# An antibody Fv against a Nitrososphaerota acylphosphatase

The starting design is an antibody Fv that rests its heavy- and light-chain loops across the strands, loops and one helix of acylphosphatase from Nitrososphaerota. Every structure and binding outcome here is a prediction, with no measured affinity behind it.

Target: MTNQRVRLFVTGRVQGVFFRQSLKAKSIQNNVFGWVKNLPDGRVECVLEGTGDNVSKLVKWAHVGPANSIVENVEIHDEEFNNEFSKFDVLY

Starting design: VH: QVQLVQSGAEVKKPGASVKVSCKAFGYSFFEHDIHWVRQAPGQGLEWVGWITPSPGWTNYAQKFQGRVTMTRDTSISTAYMELSRLRSDDTAVYYCARTDQDTGALEIWGQGTMVTVSS VL: DIQMTQSPSSVSASVGDRVTIACRASESSSLYFNWYQQRPGKAPQLLIYAATNLQSGVPSRFSGSGSGTDFTLTINSLQPEDFATYYCQQQYKAVSTFGGGTKLEIK

Structure prediction before any mutation:
């Protein structure tokens, strides 16, 4: 099993639409850990750690987002897996 | 204390424009969308549109497309709604409301601004 | 745009009564369905978000339920301060619509 860590920057109508809470729920459901936060510029930033297959599922979901969102772009940055996280947090 | 304070009442003639302000206090302005909702005398609530404080994206109810413009000035934590080509049926109280940053529910409301359109 | 039907348009009730208010939405997600209370001469206040969750400070006599396209607000044991107008709201695909309102009057 390949372990993976990614950092995402999500652009669009992605704040105030349950994006962070939905990402948290889906990440926990798929044993993906990390965090998610709103940025001052209107984007959402997250870090996802888990198996490559499970992280890929979350990245795919992030291109769609929850029903009230409009996702325009997902920037994906591969990072070195560190096994840093044991939970998934929404940061405020 | 978190609050939204709106500009004062306006009286306008048909065909004019009005610009209502909504100044935010006690929170980080960029973290919460602003919605505008109006209420004609004795009538229900009518959604006008929303603006994201960053980067300033908007969406308007179809009824108001082409007549409404929503803007904001992040340096003074203020949102604006401008309605043009006013008609008598635009007479209403105009509210701004801040969303919850997770749910999008309208959790904090301004006091309302009465706009009266009469000849 | 979202089509919303809220019923009844008005109801007369006594302190202590149980009242149920209904909304139907043409485009729906319980996640983006909310209830508001508006007292005469005041701005609306959020009561319930995501169909079932009480906003902070809202008494437990208020409850929300619903699935699919049908949602209800229930007020158990009405208090004098509950006589107000109630609005449902649905957000969906970046647009929003309010129901027509339900005026709750003292009998």
């Amino acid at each position: 099993m390949t372990n993976q860590r990614v950092r995402l920057f999500v652009t669009g109508r992605v704040q105030g639409v349950f994006f962070r809470q939905s990402l948290k729920a889906k990440s926990i459901q798929n044993n993906v850990f990390g965090w998610v936060k709103n940025l001052p510029d209107g984007r959402v930033e997250c870090v996802l750690e888990g198996t490559g297959d499970n992280v890929s599922k979350l990245v795919k979901w992030a291109h769609v987002g929850p029903a009230n969102s409009i996702v325009e772009n997902v920037e994906i940055h591969d990072e070195e897996f560190n096994n840093e996280f044991s939970k998934f947090d929404v940061l405020y | 204390q978190v609050q939204l304070v709106q500009s004062g009442a306006e009286v306008k003639k048909p065909g004019a424009s009005v610009k209502v302000s909504c100044k935010a206090f006690g929170y980080s302005f960029f973290e919460h969308d602003i919605h505008w909702v109006r209420q004609a005398p004795g009538q229900g609530l009518e959604w006008v549109g929303w603006i994201t404080p960053s980067p300033g994206w908007t969406n308007y109810a179809q009824k108001f497309q082409g007549r409404v413009t929503m803007t904001r000035d992040t340096s003074i934590s203020t949102a604006y709604m401008e309605l043009s080509r006013l008609r008598s049926d635009d007479t209403a109280v105009y509210y701004c409301a801040r969303t919850d940053q997770d749910t999008g529910a309208l959790e904090i409301w301004g006091q309302g601004t009465m706009v009266t359109v009469s000849s | 745009d979202i089509q919303m039907t809220q019923s009844p348009s008005s109801v007369s009730a006594s302190v202590g009564d149980r009242v149920t208010i209904a909304c139907r939405a043409s485009e729906s997600s319980s996640l983006y369905f909310n209830w508001y209370q508006q007292r005469p001469g005041k701005a609306p206040q959020l009561l319930i978000y995501a169909a079932t969750n009480l906003q902070s400070g809202v008494p437990s006599r208020f409850s929300g339920s619903g699935s699919g396209t049908d949602f209800t607000l229930t007020i158990n044991s009405l208090q004098p301060e509950d006589f107000a107008t109630y609005y449902c709201q649905q957000q969906y695909k970046a647009v929003s619509t309010f129901g027509g309102g339900t005026k709750l009057e003292i009998k």

Binder residues carry H: or L: for the heavy or light chain, and target residues have no prefix. Numbering is sequential along each chain.

CDR-H3 lies along the target from Gly16 to Gln21, while CDR-H1 and CDR-H2 cover Arg13 and the turn around Pro40. The light chain meets Phe18 and the Asn68 loop. Each step is compared with the parent, the best design so far.

## Around Arg13 and Pro40

Step 1. H:Trp50 rests against Arg13, and L:Ala50 against Phe18. What follows from H:Trp50→Leu with L:Ala50→Gly?

Prediction: The variant is about as likely to bind, by the model, and the parent stays. The leucine only grazes Arg13 and the glycine has no stable contact, but L:Ala94 now meets Arg13. Both original contacts seem replaceable.

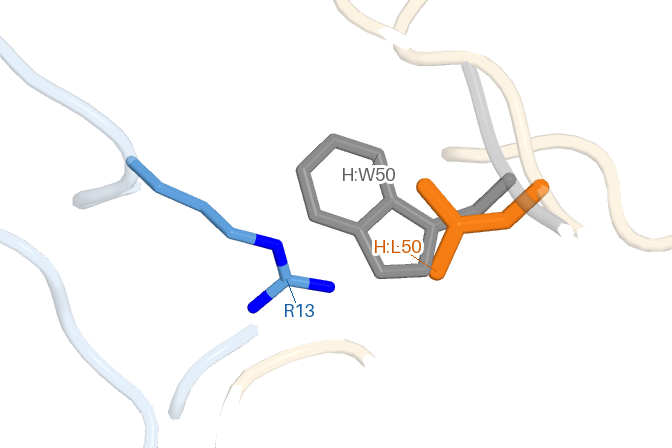
H:Trp50→Leu beside Arg13, with the old side chain gray, the new one orange and target residues blue. Dashes in these pictures mark polar contacts in a single prediction; the text follows the consensus of the predictions, so the two can differ.

Step 2. H:Asp33 forms a salt bridge with Arg13. What does H:Asp33→Tyr do?

Prediction: The model finds binding less likely, so the parent is kept. No reliable pose emerges. A bulky, neutral ring probably cannot replace a carboxylate that offsets the arginine's positive charge.

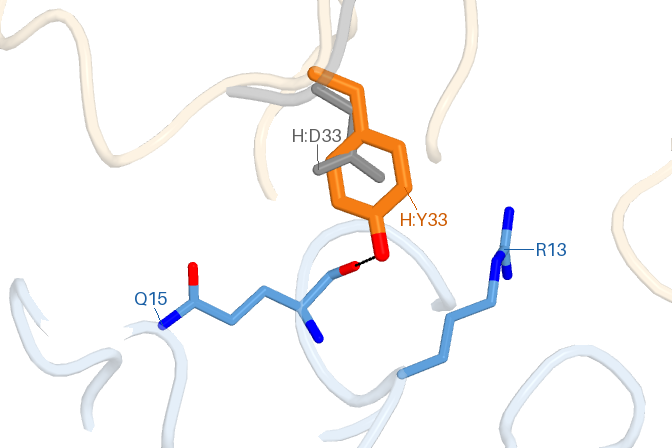
H:Asp33→Tyr with Arg13 and Gln15.

Step 3. H:Phe30 lies against Leu39 and Pro40, and the backbone of L:Ala94 hydrogen-bonds to Asn68. How does H:Phe30→Leu with L:Ala94→Arg fare?

Prediction: This design is more likely to bind, by the model, and becomes the parent. H:Leu30 just brushes Pro40 and Gly42, while H:Glu31 settles against Pro40 and L:Arg94 reaches Ile70. The arginine's long chain may add useful packing, but neither substitution is tested alone.

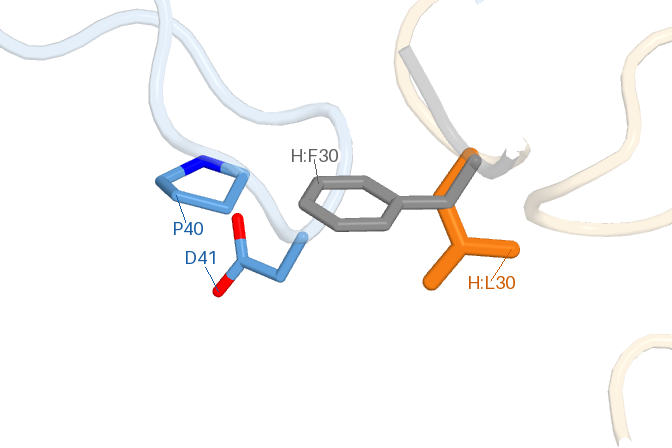
H:Phe30→Leu near Pro40 and Asp41, with the old binder overlaid on the new pose.

Step 4. What happens when H:Trp50→Asn replaces the ring against Arg13 with a small amide?

Prediction: Modelled binding is about as likely as before, and the parent stands. The asparagine makes no lasting target contact, while the light chain gains contacts at Ala67 and Asn68. As in step 1, the ring appears dispensable.

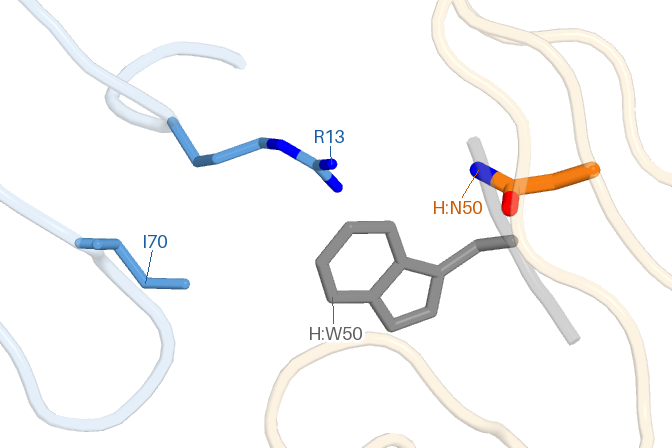
H:Trp50→Asn with Arg13 and Ile70.

Step 5. H:Asp33 pairs with Arg13, and H:Ser54 hydrogen-bonds to the backbone of Asp41. What comes of H:Asp33→Gly with H:Ser54→Met?

Prediction: By the model, the pair is far less likely to bind, and it is dropped. The pose is uncertain. Losing the salt bridge is a plausible cause, given step 2, though methionine also lacks the serine's hydroxyl.

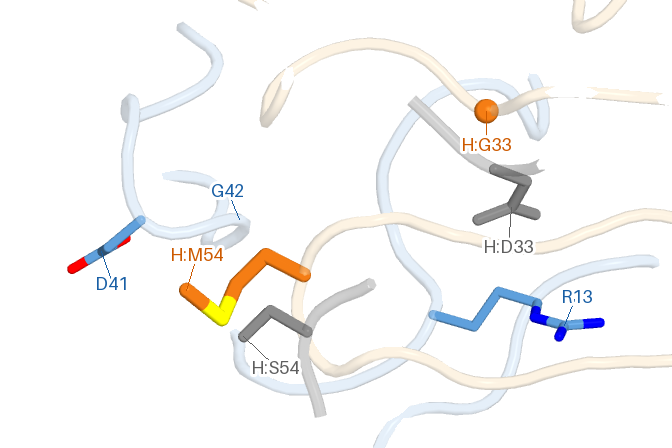
H:Ser54→Met and H:Asp33→Gly with Arg13, Asp41 and Gly42.

Step 6. H:Glu31 touches Gln15 and Pro40, while H:Trp57 covers Gly12, Arg13, Ile70 and Glu72. What is the effect of H:Glu31→Ile with H:Trp57→Arg?

Prediction: The computed likelihood of binding hardly moves, so the parent remains. H:Ile31 keeps the Pro40 contact, and H:Arg57 lies on Ile70 and forms a salt bridge with Glu72. That new charge pair may only offset the lost packing.

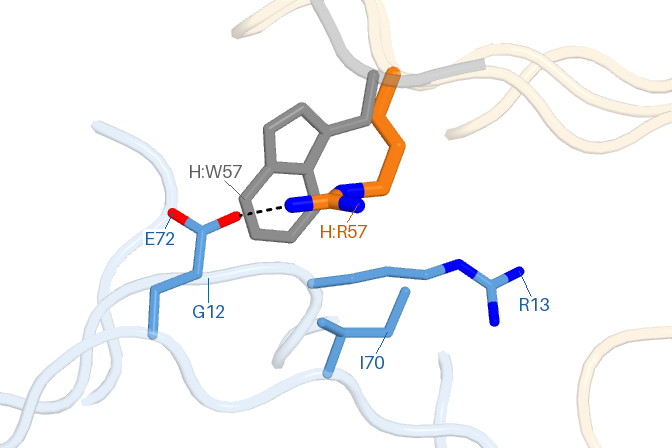
H:Trp57→Arg with Gly12, Arg13, Ile70 and Glu72.

## The Phe18 loop and Arg20

Step 7. H:Leu30 skims Pro40 and Gly42. H:Asp102 pairs with Arg20, hydrogen-bonds to target Tyr92 and bonds backbone to backbone with Val17 and Phe18. What do H:Leu30→Ala and H:Asp102→Trp do together?

Prediction: Binding becomes far less likely in the model, and the parent is retained. The variant cannot be placed with confidence. Tryptophan removes the charge and may crowd the loop, making it the likelier cause, although the alanine could contribute.

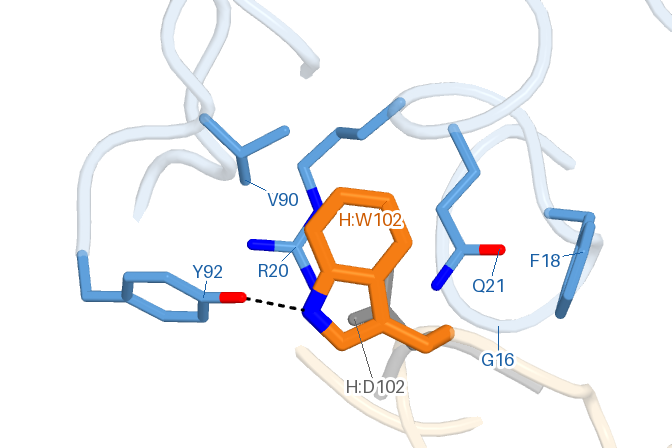
H:Asp102→Trp with Phe18, Arg20, Gln21 and target Tyr92.

Step 8. Next to the Arg20 salt bridge made by H:Asp102, H:Thr103 leans on Phe18. How does H:Asp102→Thr with H:Thr103→Trp compare?

Prediction: It is far less likely to bind, by the model, and is set aside. There is no dependable pose to inspect. The missing charge, the added bulk beside Phe18, or both could be responsible.

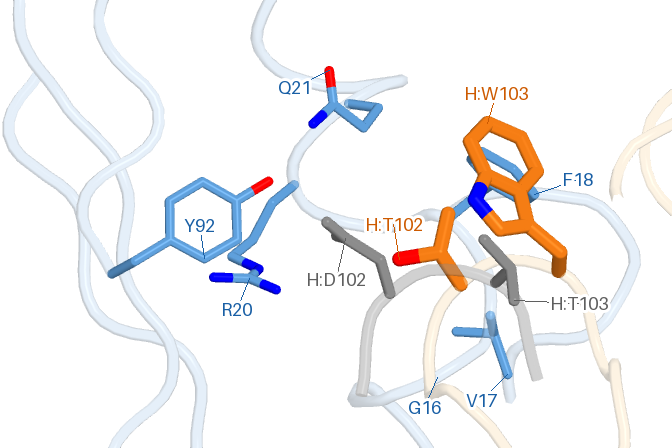
H:Asp102→Thr and H:Thr103→Trp overlaid on the parent's pose, near Phe18, Arg20 and target Tyr92.

Step 9. H:Thr103 contacts Phe18, and L:Tyr92 lightly touches Asn68. What follows from H:Thr103→Ser with L:Tyr92→Gly?

Prediction: The model rates this variant less likely to bind, leaving the parent in place. Both new residues keep those contacts, but L:Leu31 leaves Phe18 and L:Lys93 loses its backbone bond to Asn68. Glycine may loosen CDR-L3, though the serine's share is unknown.

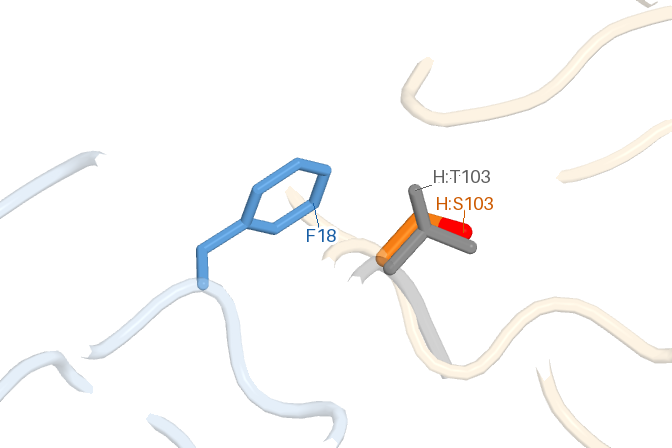
H:Thr103→Ser beside Phe18.

Step 10. L:Tyr32 hydrogen-bonds to the Val17 backbone and nestles against Val17, Phe18 and Asn68, which L:Tyr92 also grazes. What about L:Tyr32→Phe with L:Tyr92→Arg?

Prediction: Binding is computed to be far less likely, and neither substitution is kept. No trustworthy pose results. Phenylalanine lacks the hydroxyl that bonds to Val17, which may matter, but the added positive charge could also be at fault.

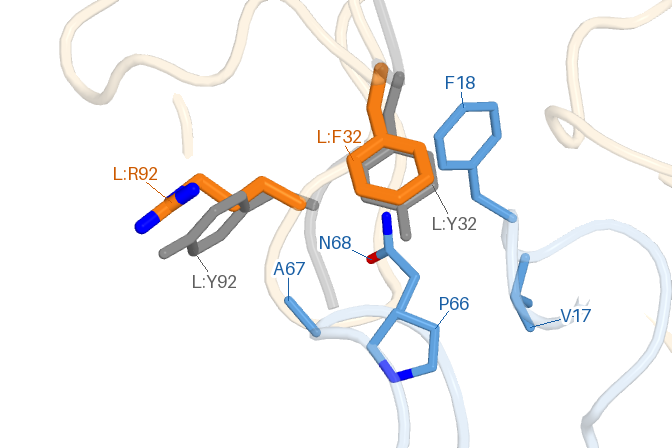
L:Tyr32→Phe and L:Tyr92→Arg with Val17, Phe18, Ala67 and Asn68.

## The strands at Gly12 and Ile70, and the neighbouring loops

Step 11. H:Trp57 spans Gly12, Arg13, Ile70 and Glu72. What does H:Trp57→Leu do on its own?

Prediction: The design is far more likely to bind, by the model, and is the new parent. Leucine touches the same residues, H:Pro55 now meets Gly12, and the backbones of H:Gln101 and L:Gln91 gain bonds to Arg20 and Asn68, respectively. A smaller hydrophobic side chain probably lets the surrounding loops seat better.

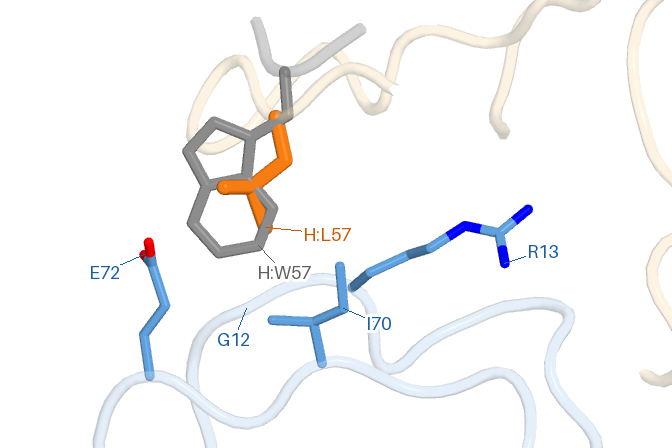
H:Trp57→Leu with Gly12, Arg13, Ile70 and Glu72.

Step 12. H:Asp33 and H:Asp102 pair with Arg13 and Arg20, respectively. What results from H:Asp33→Tyr with H:Asp102→Met?

Prediction: In the model this combination is far less likely to bind, so the parent holds. Its placement is unresolved. Neither new side chain can form a salt bridge, which presumably costs both arginines their partners.

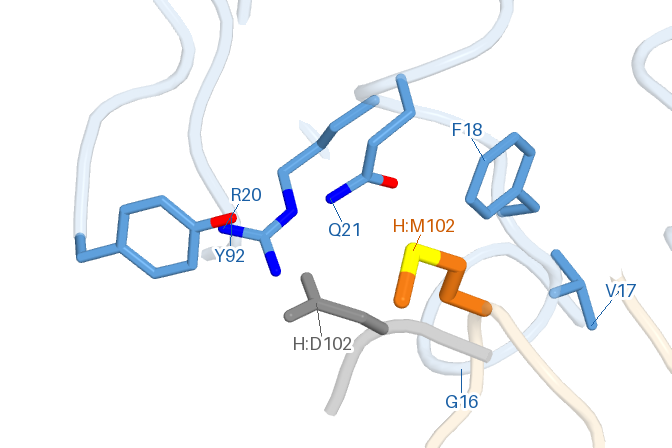
H:Asp102→Met overlaid on the parent's pose, near Phe18, Arg20 and target Tyr92.

Step 13. H:Leu57 sits on Gly12, Arg13, Ile70 and Glu72, and the L:Lys93 backbone bonds to Asn68. How does H:Leu57→Gln with L:Lys93→Asn fare?

Prediction: The model makes binding far less likely, and the variant is discarded. L:Asn93 preserves the backbone bond, whereas H:Gln57 retains only Ile70. This points to lost hydrophobic packing, without excluding a role for the lysine.

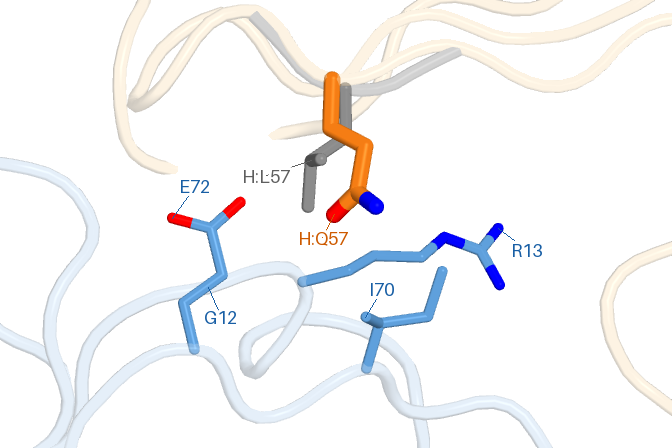
H:Leu57→Gln with Gly12, Arg13, Ile70 and Glu72.

Step 14. H:Pro55 touches Gly12, and the L:Gln91 backbone bonds to Asn68. What comes of H:Pro55→Thr with L:Gln91→Glu?

Prediction: Together they make the design far more likely to bind, by the model, and both are carried forward. H:Thr55 stays on Gly12. L:Glu91 keeps the bond to Asn68, packs against it and adds a salt bridge with Arg13. A second acidic partner for Arg13 is a plausible explanation, though the threonine may contribute.

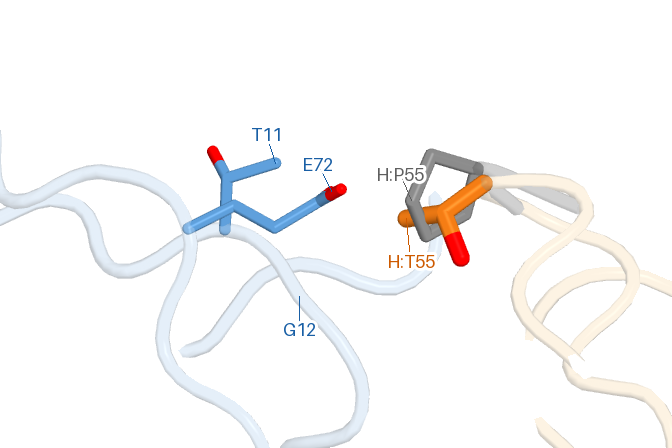
H:Pro55→Thr with Thr11, Gly12 and Glu72.

## CDR-H3 and the loops around it

Step 15. H:Glu31 contacts Gln15, Leu39 and Pro40. H:Asp102 engages Arg20, Gln21 and target Tyr92, with backbone bonds to Val17 and Phe18. What do H:Glu31→Ile and H:Asp102→Gly do?

Prediction: The variant is less likely to bind, by the model, and is not kept. H:Ile31 still touches Gln15 and Pro40, but H:Gly102 retains only the backbone bonds. Since the isoleucine is tolerated in step 6, the lost aspartate side chain is the likelier cause.

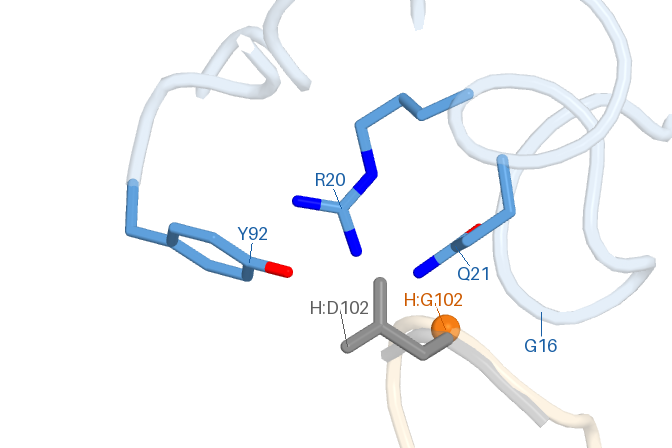
H:Asp102→Gly with Gly16, Arg20, Gln21 and target Tyr92.

Step 16. H:Thr55 rests on Gly12, and H:Thr103 on Phe18. What is the effect of H:Thr55→Leu with H:Thr103→Gly?

Prediction: Binding is about equally likely in the model, and the parent continues. H:Leu55 covers Thr11 as well as Gly12, but H:Leu57 loses Gly12 and Ile70, and H:Gly103 only skims Gly16 to Phe18. Gains and losses may cancel.

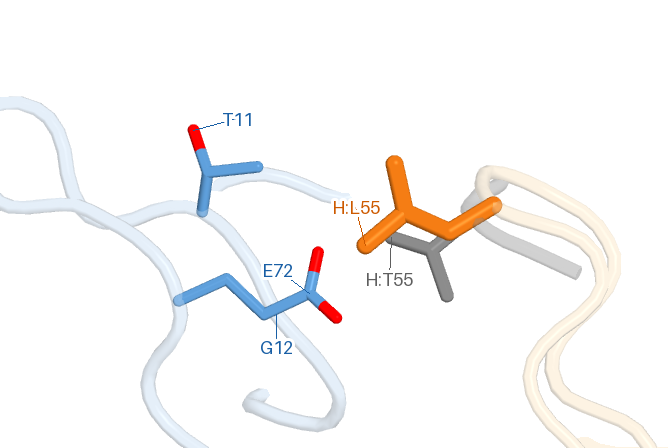
H:Thr55→Leu with Thr11, Gly12 and Glu72.

Step 17. H:Thr103 and L:Leu31 both lie against Phe18. What follows from H:Thr103→Gly with L:Leu31→Tyr?

Prediction: The model sees little change in the likelihood of binding, so the parent stays. The tyrosine maintains packing on Phe18, while the glycine makes only faint contact. The threonine side chain again seems nonessential.

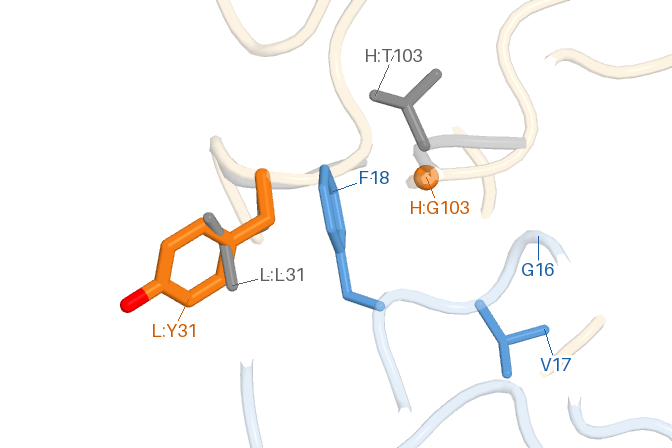
H:Thr103→Gly and L:Leu31→Tyr with Gly16, Val17 and Phe18.

## The whole interface

The best design is that of step 14, which is far more likely to bind than the start, by the model, and has a confidently predicted interface. It carries H:Phe30→Leu, H:Pro55→Thr, H:Trp57→Leu, L:Gln91→Glu and L:Ala94→Arg.

Final design: VH: QVQLVQSGAEVKKPGASVKVSCKAFGYSFLEHDIHWVRQAPGQGLEWVGWITPSTGLTNYAQKFQGRVTMTRDTSISTAYMELSRLRSDDTAVYYCARTDQDTGALEIWGQGTMVTVSS VL: DIQMTQSPSSVSASVGDRVTIACRASESSSLYFNWYQQRPGKAPQLLIYAATNLQSGVPSRFSGSGSGTDFTLTINSLQPEDFATYYCQQEYKRVSTFGGGTKLEIK

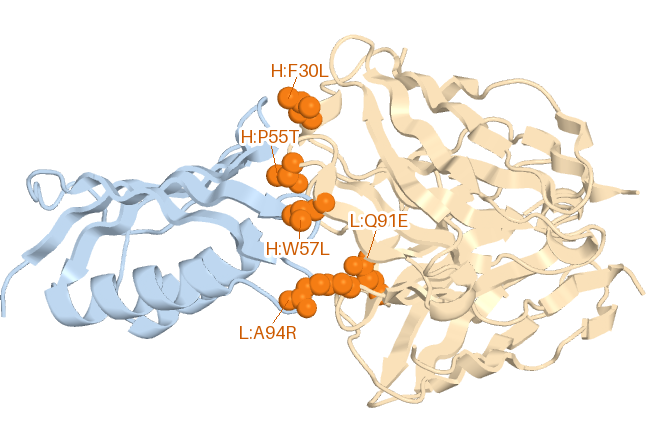
The final complex, with the target pale blue, the binder pale orange and side chains that differ from the start as orange spheres.

The predictions favor acidic side chains facing the target's arginines: H:Asp33 and probably L:Glu91 at Arg13, and H:Asp102 at Arg20. They also favor a compact hydrophobic residue over Gly12 and Ile70, where H:Leu57 gives the only gain traced to a single substitution. In the favored pose, the CDR-H3 backbone bonds along Gly16 to Phe18, the L:Tyr32 hydroxyl reaches Val17, and the CDR-L3 backbone holds Asn68.

There appears to be latitude for smaller residues in place of H:Trp50, and for glycine in place of H:Thr103. The predictions argue against removing either aspartate, especially for a bulky residue. With less certainty, because these substitutions come in pairs, they also disfavor glutamine in place of H:Leu57, loss of the L:Tyr32 hydroxyl, and glycine or arginine in place of L:Tyr92.